A tryptophan on a short stretch of helix stood out in this binding site, among strand and loop residues that mixed hydrophobic and polar side chains. The target was the FKBP-type PPIase domain of trigger factor from Protochlamydia amoebophila, and the binder was a 122-residue nanobody. All structures and binding changes described here were predicted by computation, not observed in an experiment.

Target sequence: GDFINVDVTILEETPRLIIDNQRTQVNQSGLPSWIQEKVIGLNAGASAEGMTQPNEKFPDPDFKSVPFRVTVKTIWQGNMP

Starting nanobody, numbered sequentially along the chain: QVQLVESGGGLVQAGGSLRLSCAASGRTISDYAVAWFRRAPGKEREFVAAILSLIDWTYYTDSVKGRFTISRDHAKNTVSLQMNSLRPEDTAVYYCAASRVFRTGDTAWDSWGQGTRVTVSA

Computed backbone of the complex, before any changes:
């Protein structure tokens, strides 16, 4: 499918939702590549986990890699209403 | 509570550039999604661009992709919007906003600046 809706949660001691139901295009996503690669091939309702990666374009000297989860909520093919 | 003050608005000719800044105080912007919205005369406020520092994520409304760049400066605790190839349709009051959770569409944003006016003449 061309579009998905995702949740993104940071998996600290108390999981923290940071993106709620964001629509994004799978092959030309606005999501970072390290999240995008986790959603390729997932079915609706499925999740994948990984570690956050730094921004090479706008580096943050205080950056700390933390675990995250991305959940595919829905998948839409072709033209969306 | 995070407090936000926009600056950098002004008058520019079509095709020109402006850089808007959103200075935050009270809290570090690293914990927030920060977005720019705009309101053109007679229209509803619309989303322009956002940055989520924690996951190094930026995204843009379609009409500004490739022309606008949102960025942050941790040392100054600011978020900036570089606006290139400006068009008369970009004329609006630009607002910055912050929230701990990002949601598109009907996003609930907790803190708002006062706005800075951008006018793009033909």
């Amino acid at each position: 499918g061309d579009f998905i809706n995702v949740d993104v949660t940071i998996l600290e001691e108390t999981p923290r939702l940071i993106i709620d139901n964001q629509r994004t295009q799978v092959n030309q996503s606005g999501l970072p590549s390290w999240i995008q690669e986790k959603v390729i091939g997932l079915n609706a309702g499925a999740s994948a986990e990984g570690m956050t990666q730094p921004n090479e374009k706008f580096p943050d000297p205080d950056f700390k890699s933390v675990p995250f989860r991305v959940t595919v909520k829905t998948i839409w093919q072709g033209n969306m209403p | 509570q995070v407090q936000l003050v926009e600056s950098g608005g002004g008058l520019v000719q079509a095709g020109g550039s402006l850089r808007l800044s959103c200075a935050a105080s009270g809290r570090t912007i690293s914990d927030y999604a920060v977005a720019w919205f705009r309101r053109a005369p007679g229209k509803e406020r619309e989303f322009v661009a956002a940055i989520l520092s924690l996951i190094d994520w930026t995204y843009y409304t379609d009409s500004v992709k490739g022309r606008f760049t949102i960025s942050r400066d941790h040392a100054k605790n600011t978020v900036s919007l570089q606006m290139n190839s400006l068009r008369p349709e970009d004329t609006a009051v630009y607002y910055c906003a912050a929230s701990r959770v990002f949601r598109t569409g009907d996003t609930a944003w907790d803190s708002w600046g006062q706005g800075t006016r951008v006018t793009v003449s033909a």

In the starting model, the binder's CDR2 supplied much of the hydrophobic packing: Leu52 lay against target Ile19, Leu54 against target Ile10, Ile55 against target Ile18 and Trp34, and Trp57 along the target's Gly30–Pro32 loop. In CDR3, Phe102 paired its backbone with that of target Ile18 and Asp20. This design served as the current lead when the trials began.

## Trial 1: W57F

In silico, the W57F variant's affinity was on par with the current lead, so Trp57 stayed. The binder's tryptophan had packed against target Ile19, Gln22, Gly30, Leu31 and Pro32 and hydrogen-bonded to the Gly30 backbone. Phenylalanine, lacking the indole NH, lost that bond but still met Ile19, Gln22 and Leu31. An aromatic ring apparently sufficed in this setting.

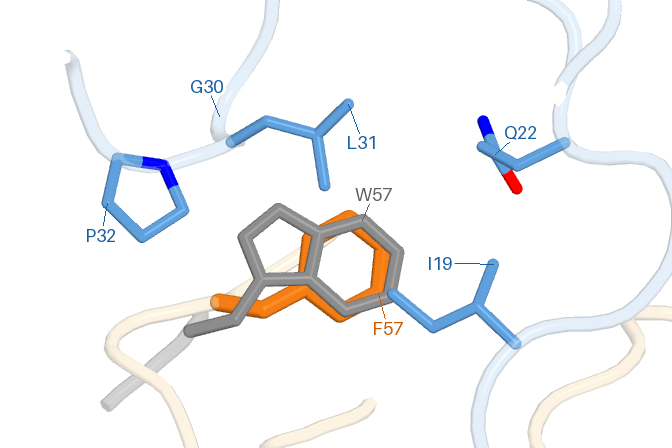
W57F, with the old side chain in gray, the new one in orange, and target Ile19, Gln22, Gly30, Leu31 and Pro32 in blue. Each close-up shows one of several predicted models, with close polar atoms joined by dashes; the text counts only contacts that most of the models share.

## Trial 2: I55R

Following I55R, the complex was predicted to be far less stable, and the edit was dropped. Binder Ile55 had nestled against target Ile18 and Trp34, whereas the arginine variant could not be placed reliably. A long, charged side chain probably suited this hydrophobic spot poorly, since burying a charge means stripping away its water.

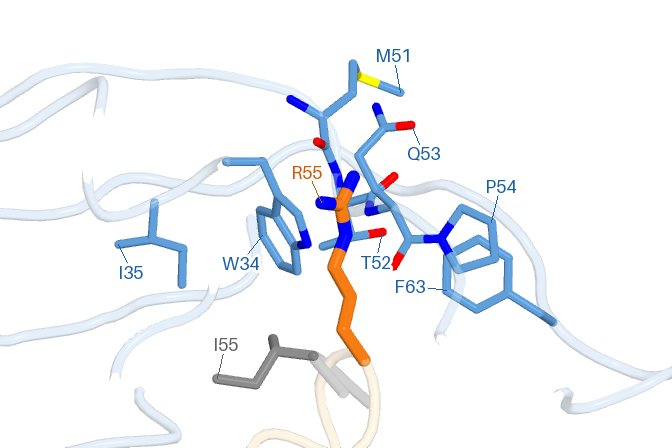
I55R laid onto the earlier pose, with target residues including Trp34, Ile35, Thr52 and Phe63.

## Trial 3: R103K

R103K, when placed in the current lead, seemed inconsequential for predicted binding and was not kept. Lysine reproduced the binder arginine's packing and salt bridge with target Asp20, suggesting that either positive group could do the same job.

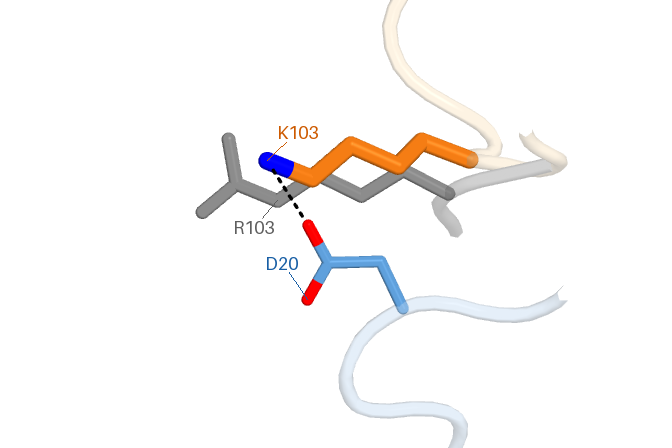
R103K beside target Asp20.

## Trial 4: Y59R

Computed binding strength for the Y59R variant seemed level with the current lead, which stood. Binder Tyr59, in CDR2, had only grazed target Gln22, and arginine formed a hydrogen bond to it. Such bonds often gain little, because they replace bonds to water.

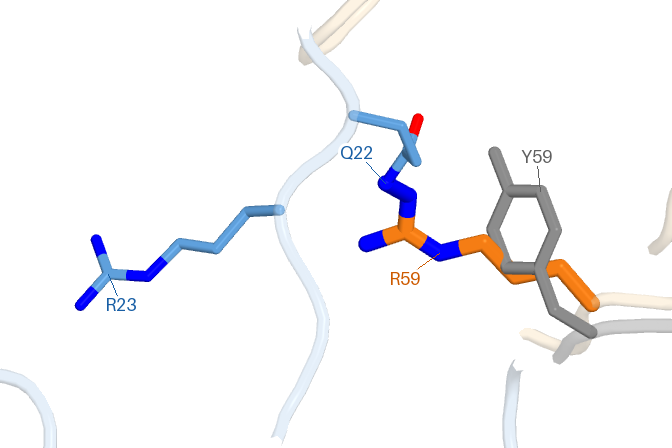
Y59R near target Gln22 and Arg23.

## Trial 5: R100E

The R100E variant's affinity matched the current lead in silico, and Arg100 remained. This CDR3 residue had brushed target Arg16 and Leu17, and glutamate lay just as lightly on target Leu17 and Ile18. Tolerance of a charge reversal suggested that the side chain contributed little.

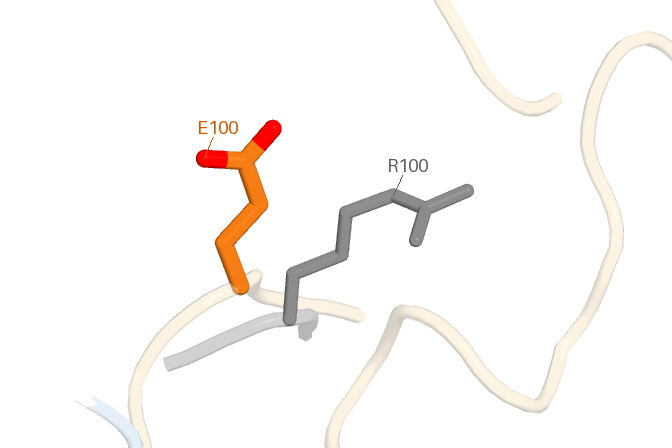
R100E, with no target residue close enough to be drawn.

## Trial 6: I55Y

Following I55Y, the modelled complex was much less stable, so Ile55 was retained. The binder's packing against target Ile18 and Trp34 gave way to an uncertain pose. Tyrosine is uncharged, so charge alone could not explain this position's sensitivity; its bulk or its hydroxyl might have been responsible.

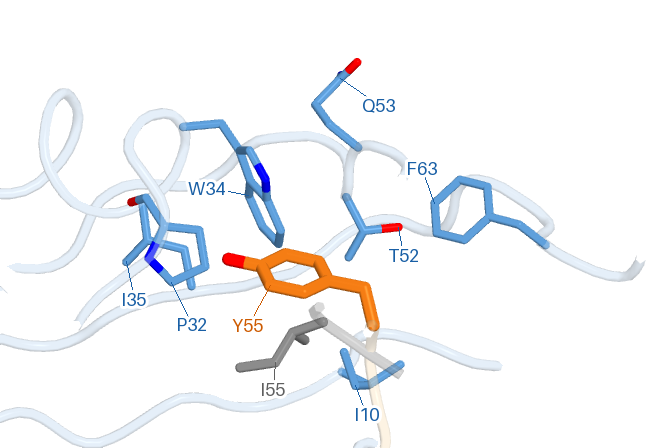
I55Y laid onto the earlier pose, with target residues including Ile10, Pro32, Trp34 and Phe63.

## Trial 7: D31E

D31E appeared to make no real difference to predicted binding and was set aside. In CDR1, aspartate and glutamate alike made only glancing contact with target Arg16. Lengthening the acid by a methylene did not establish a salt bridge.

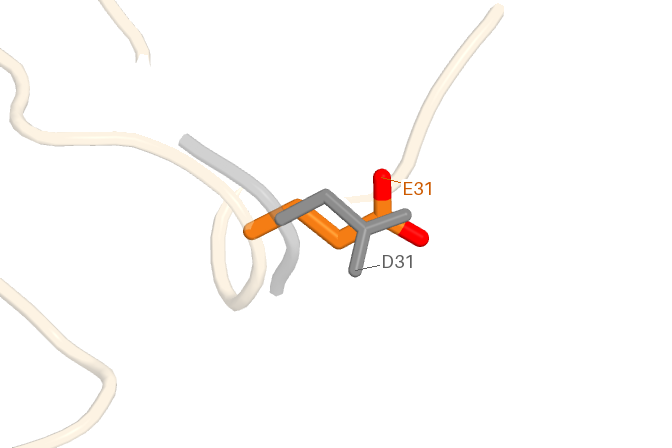
D31E, with no target residue within drawing range.

## Trial 8: D106N

Predicted binding strength for the D106N variant was about that of the current lead, which again stayed. Neither side chain at this CDR3 position held a lasting contact with the target, consistent with the charge being dispensable there.

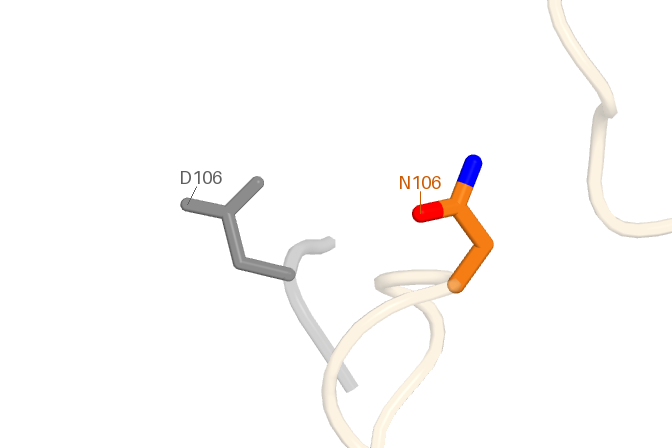
D106N, with the old binder laid onto the new pose and no target residue near enough to show.

## Trial 9: T58Q

In silico, the T58Q variant's affinity improved, and it became the current lead. Binder Thr58 had skimmed target Gly30, while the longer glutamine reached lightly toward target Asn55. Elsewhere, binder Asp56 gained packing against target Phe63, and framework Ser71 and Arg72 lost theirs against target Phe58 and Asp60. CDR2 may have settled differently, but the glutamine's faint contact did not itself explain the gain.

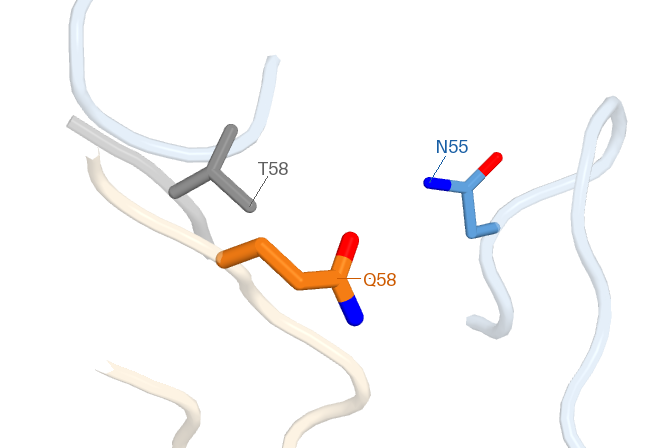
T58Q beside target Asn55.

## Trial 10: I55F

Following I55F, the complex was computed to be far less stable, and the edit was rejected. Where binder Ile55 had met target Ile18 and Trp34, phenylalanine yielded no dependable pose. It has neither charge nor hydroxyl, so the simplest inference covering arginine, tyrosine and phenylalanine was that the space could not accommodate a larger side chain.

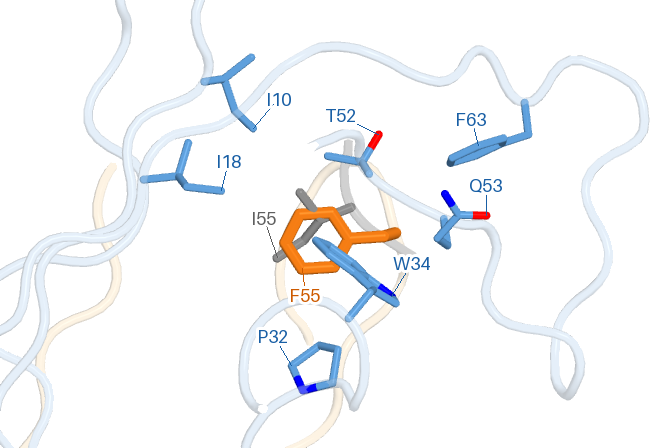
I55F among target residues including Ile10, Ile18, Pro32 and Trp34.

## Trial 11: R103N

R103N, when placed in the current lead, seemed favorable to predicted binding and was carried forward with T58Q. The binder gave up its salt bridge to target Asp20, and asparagine instead hydrogen-bonded to the backbone of target Asp20 and Asn21. Its neighbors also gained contacts: Val101 packed against target Ile18, Phe102 packed against target Gln22, and Thr104 made a backbone hydrogen bond to that glutamine. The short amide probably let CDR3 lie closer along the strand than arginine or lysine had.

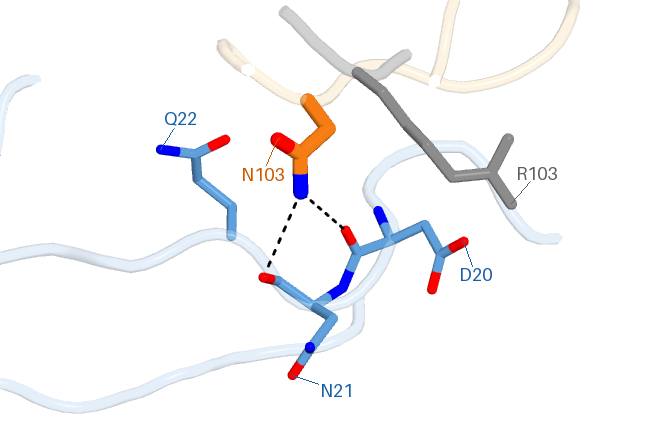
R103N alongside target Asp20, Asn21 and Gln22.

## Trial 12: W57R

Modelled binding strength for the W57R variant was far lower than for the current lead, so it was discarded. Binder Trp57 had covered target Ile19, Leu31 and Pro32 and bonded to the target's Gly30 backbone; with arginine, no trustworthy arrangement emerged. Arginine can donate hydrogen bonds, but presumably could not replace a broad hydrophobic face.

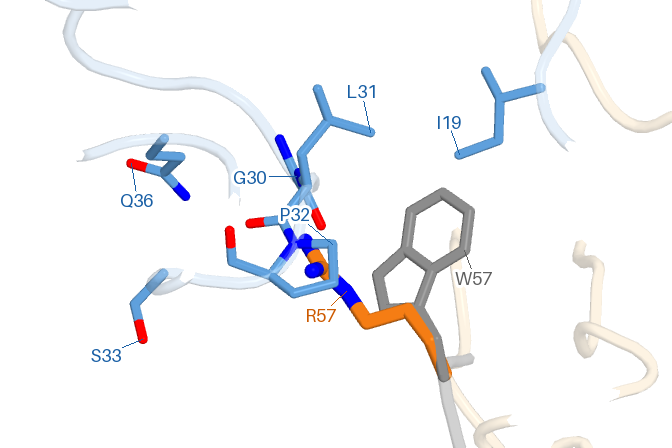
W57R laid onto the earlier pose, with target residues including Ile19, Gly30, Leu31 and Pro32.

## Trial 13: V101I

In silico, the V101I variant's affinity declined relative to the current lead, and valine stayed. Binder Val101 had rested against target Leu17, Ile18 and Asp20, and isoleucine lost the Ile18 contact despite being larger. The extra carbon may have disturbed the close fit of CDR3 against the strand.

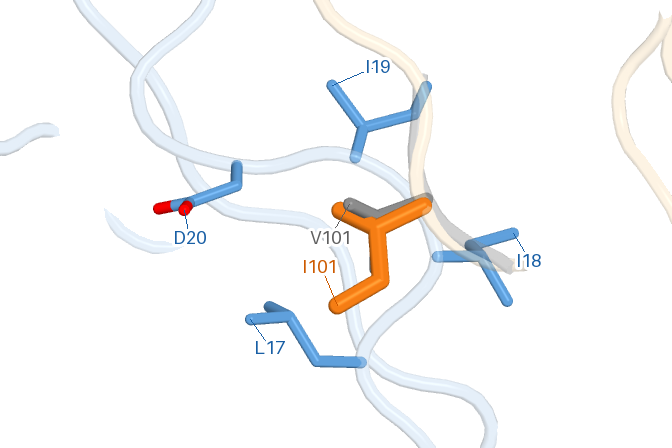
V101I next to target Leu17, Ile18, Ile19 and Asp20.

## Trial 14: W57F/T104I

Following W57F/T104I, the predicted complex was less stable, and neither edit was kept. Binder Phe57 packed along target Gly30, Leu31 and Pro32, but lacked tryptophan's bond to Gly30 and its contact with target Ile19. Binder Ile104 preserved the packing and backbone bond with target Gln22 but lost the bond made by threonine's hydroxyl. W57F had been neutral alone, which cast suspicion on T104I, but that was in an earlier design, so the cause remained unresolved.

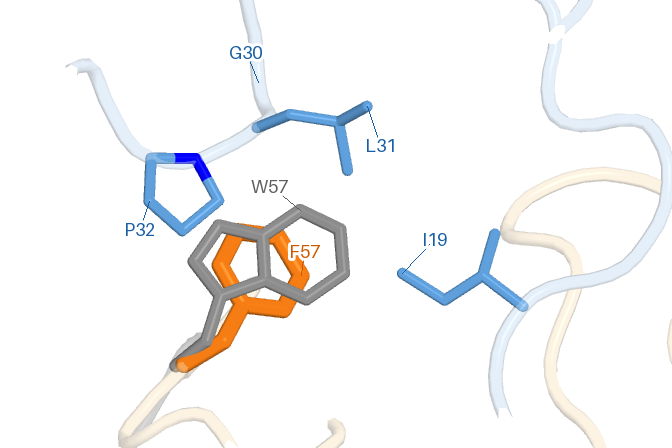
The W57F edit of this pair, with target Ile19, Gly30, Leu31 and Pro32.

## Trial 15: W57L/F102L

W57L/F102L seemed strongly unfavorable to computed binding, leaving the current lead unchanged. Of the tryptophan's partners, binder Leu57 retained only target Pro32. Binder Leu102 kept the backbone pairing with target Ile18 and Asp20 and the packing against Ile19, but no longer reached Gln22. Losing aromatic surface was a plausible cause, though this trial could not apportion it between the edits.

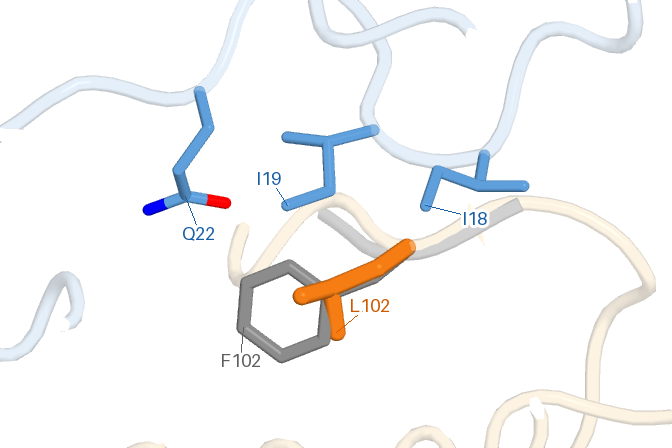
The F102L edit of this pair, with target Ile18, Ile19 and Gln22.

## Trial 16: S53P/D56N

Predicted binding strength for the S53P/D56N variant was higher than for the current lead, which it replaced. Binder Ser53 had made no persistent contact, whereas proline packed against target Ile18. Binder Asp56 had bonded to the backbone of target Asn55 and packed against Asn55 and Phe63; asparagine instead used its own backbone to bond to target Asn55, and also bonded to the backbone of target Phe58.

Nearby, binder Leu54 gained target Ile18, and binder Trp57 exchanged target Ile19 for Asn55. Proline may have stiffened CDR2, and asparagine offers a side-chain donor that aspartate lacks, but neither edit was tested alone.

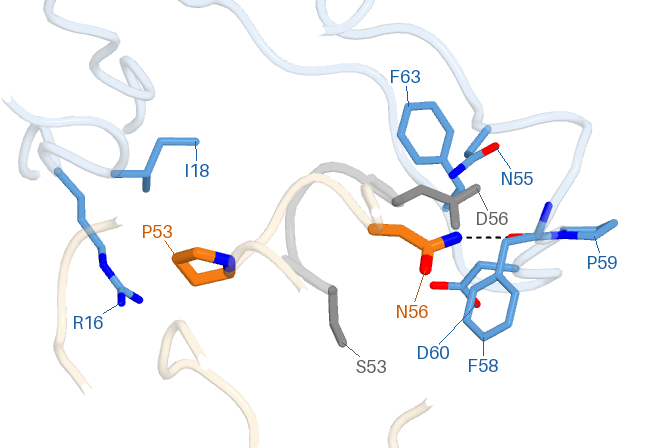
S53P/D56N with target residues including Arg16, Ile18, Asn55 and Phe58.

## Trial 17: W57L

In silico, the W57L variant's affinity fell far below that of the current lead, and Trp57 was kept. Leucine held on to target Pro32 but lost the Gly30 backbone bond and the packing against target Leu31 and Asn55. Since phenylalanine had once been tolerated without that bond, the missing aromatic surface was the likelier explanation. W57L alone might therefore have accounted for the drop in trial 15.

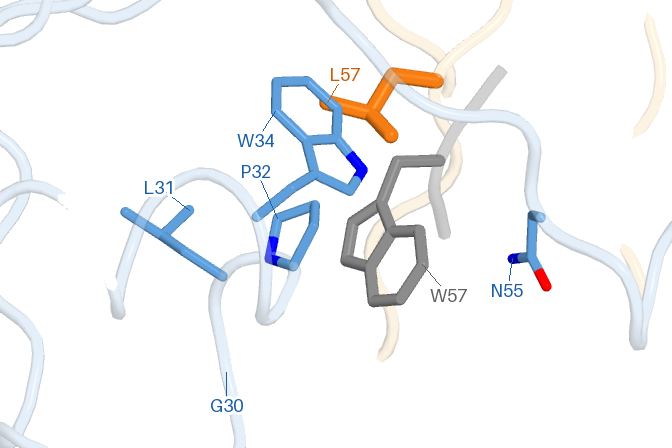
W57L with target Gly30, Leu31, Pro32, Trp34 and Asn55.

## The resulting design

The best design combined S53P/D56N/T58Q/R103N. It was predicted to bind far better than the starting nanobody, and its interface was modelled with confidence.

Final sequence: QVQLVESGGGLVQAGGSLRLSCAASGRTISDYAVAWFRRAPGKEREFVAAILPLINWQYYTDSVKGRFTISRDHAKNTVSLQMNSLRPEDTAVYYCAASRVFNTGDTAWDSWGQGTRVTVSA

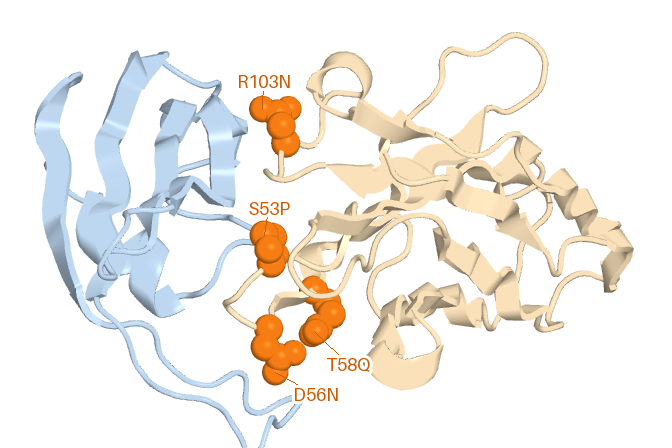
The whole final complex, with the target in pale blue, the binder in pale orange and the side chains that differ from the start as orange spheres.

## What this target wanted

The predictions favored a closely fitted hydrophobic CDR2. Binder position 55 suited a compact aliphatic side chain, isoleucine, against target Ile18 and Trp34. Position 57 called for an aromatic ring along the target's Gly30–Pro32 loop, with tryptophan the best-supported choice. Binder Leu52 and Leu54 added packing but were never varied. Proline at 53 and asparagine at 56 were favored as a pair, and so was glutamine at 58, which in the final model bonded to target Asn55 and lay against target Phe58.

In CDR3, the predictions favored close pairing with the target's Leu17–Gln22 strand: a small valine at 101, backbone hydrogen bonds from Phe102, and a short neutral amide at 103 in preference to a salt-bridging residue. Binder Phe102 and Thr104 engaged target Gln22, though neither side chain was tested in isolation.

The edits to avoid, by these predictions, were bulky replacements at binder position 55, leucine or arginine at 57, and extra size at 101. The edits tried at 31, 59, 100 and 106 made little difference, suggesting that shape and backbone hydrogen bonding counted for more here than adjusting charge.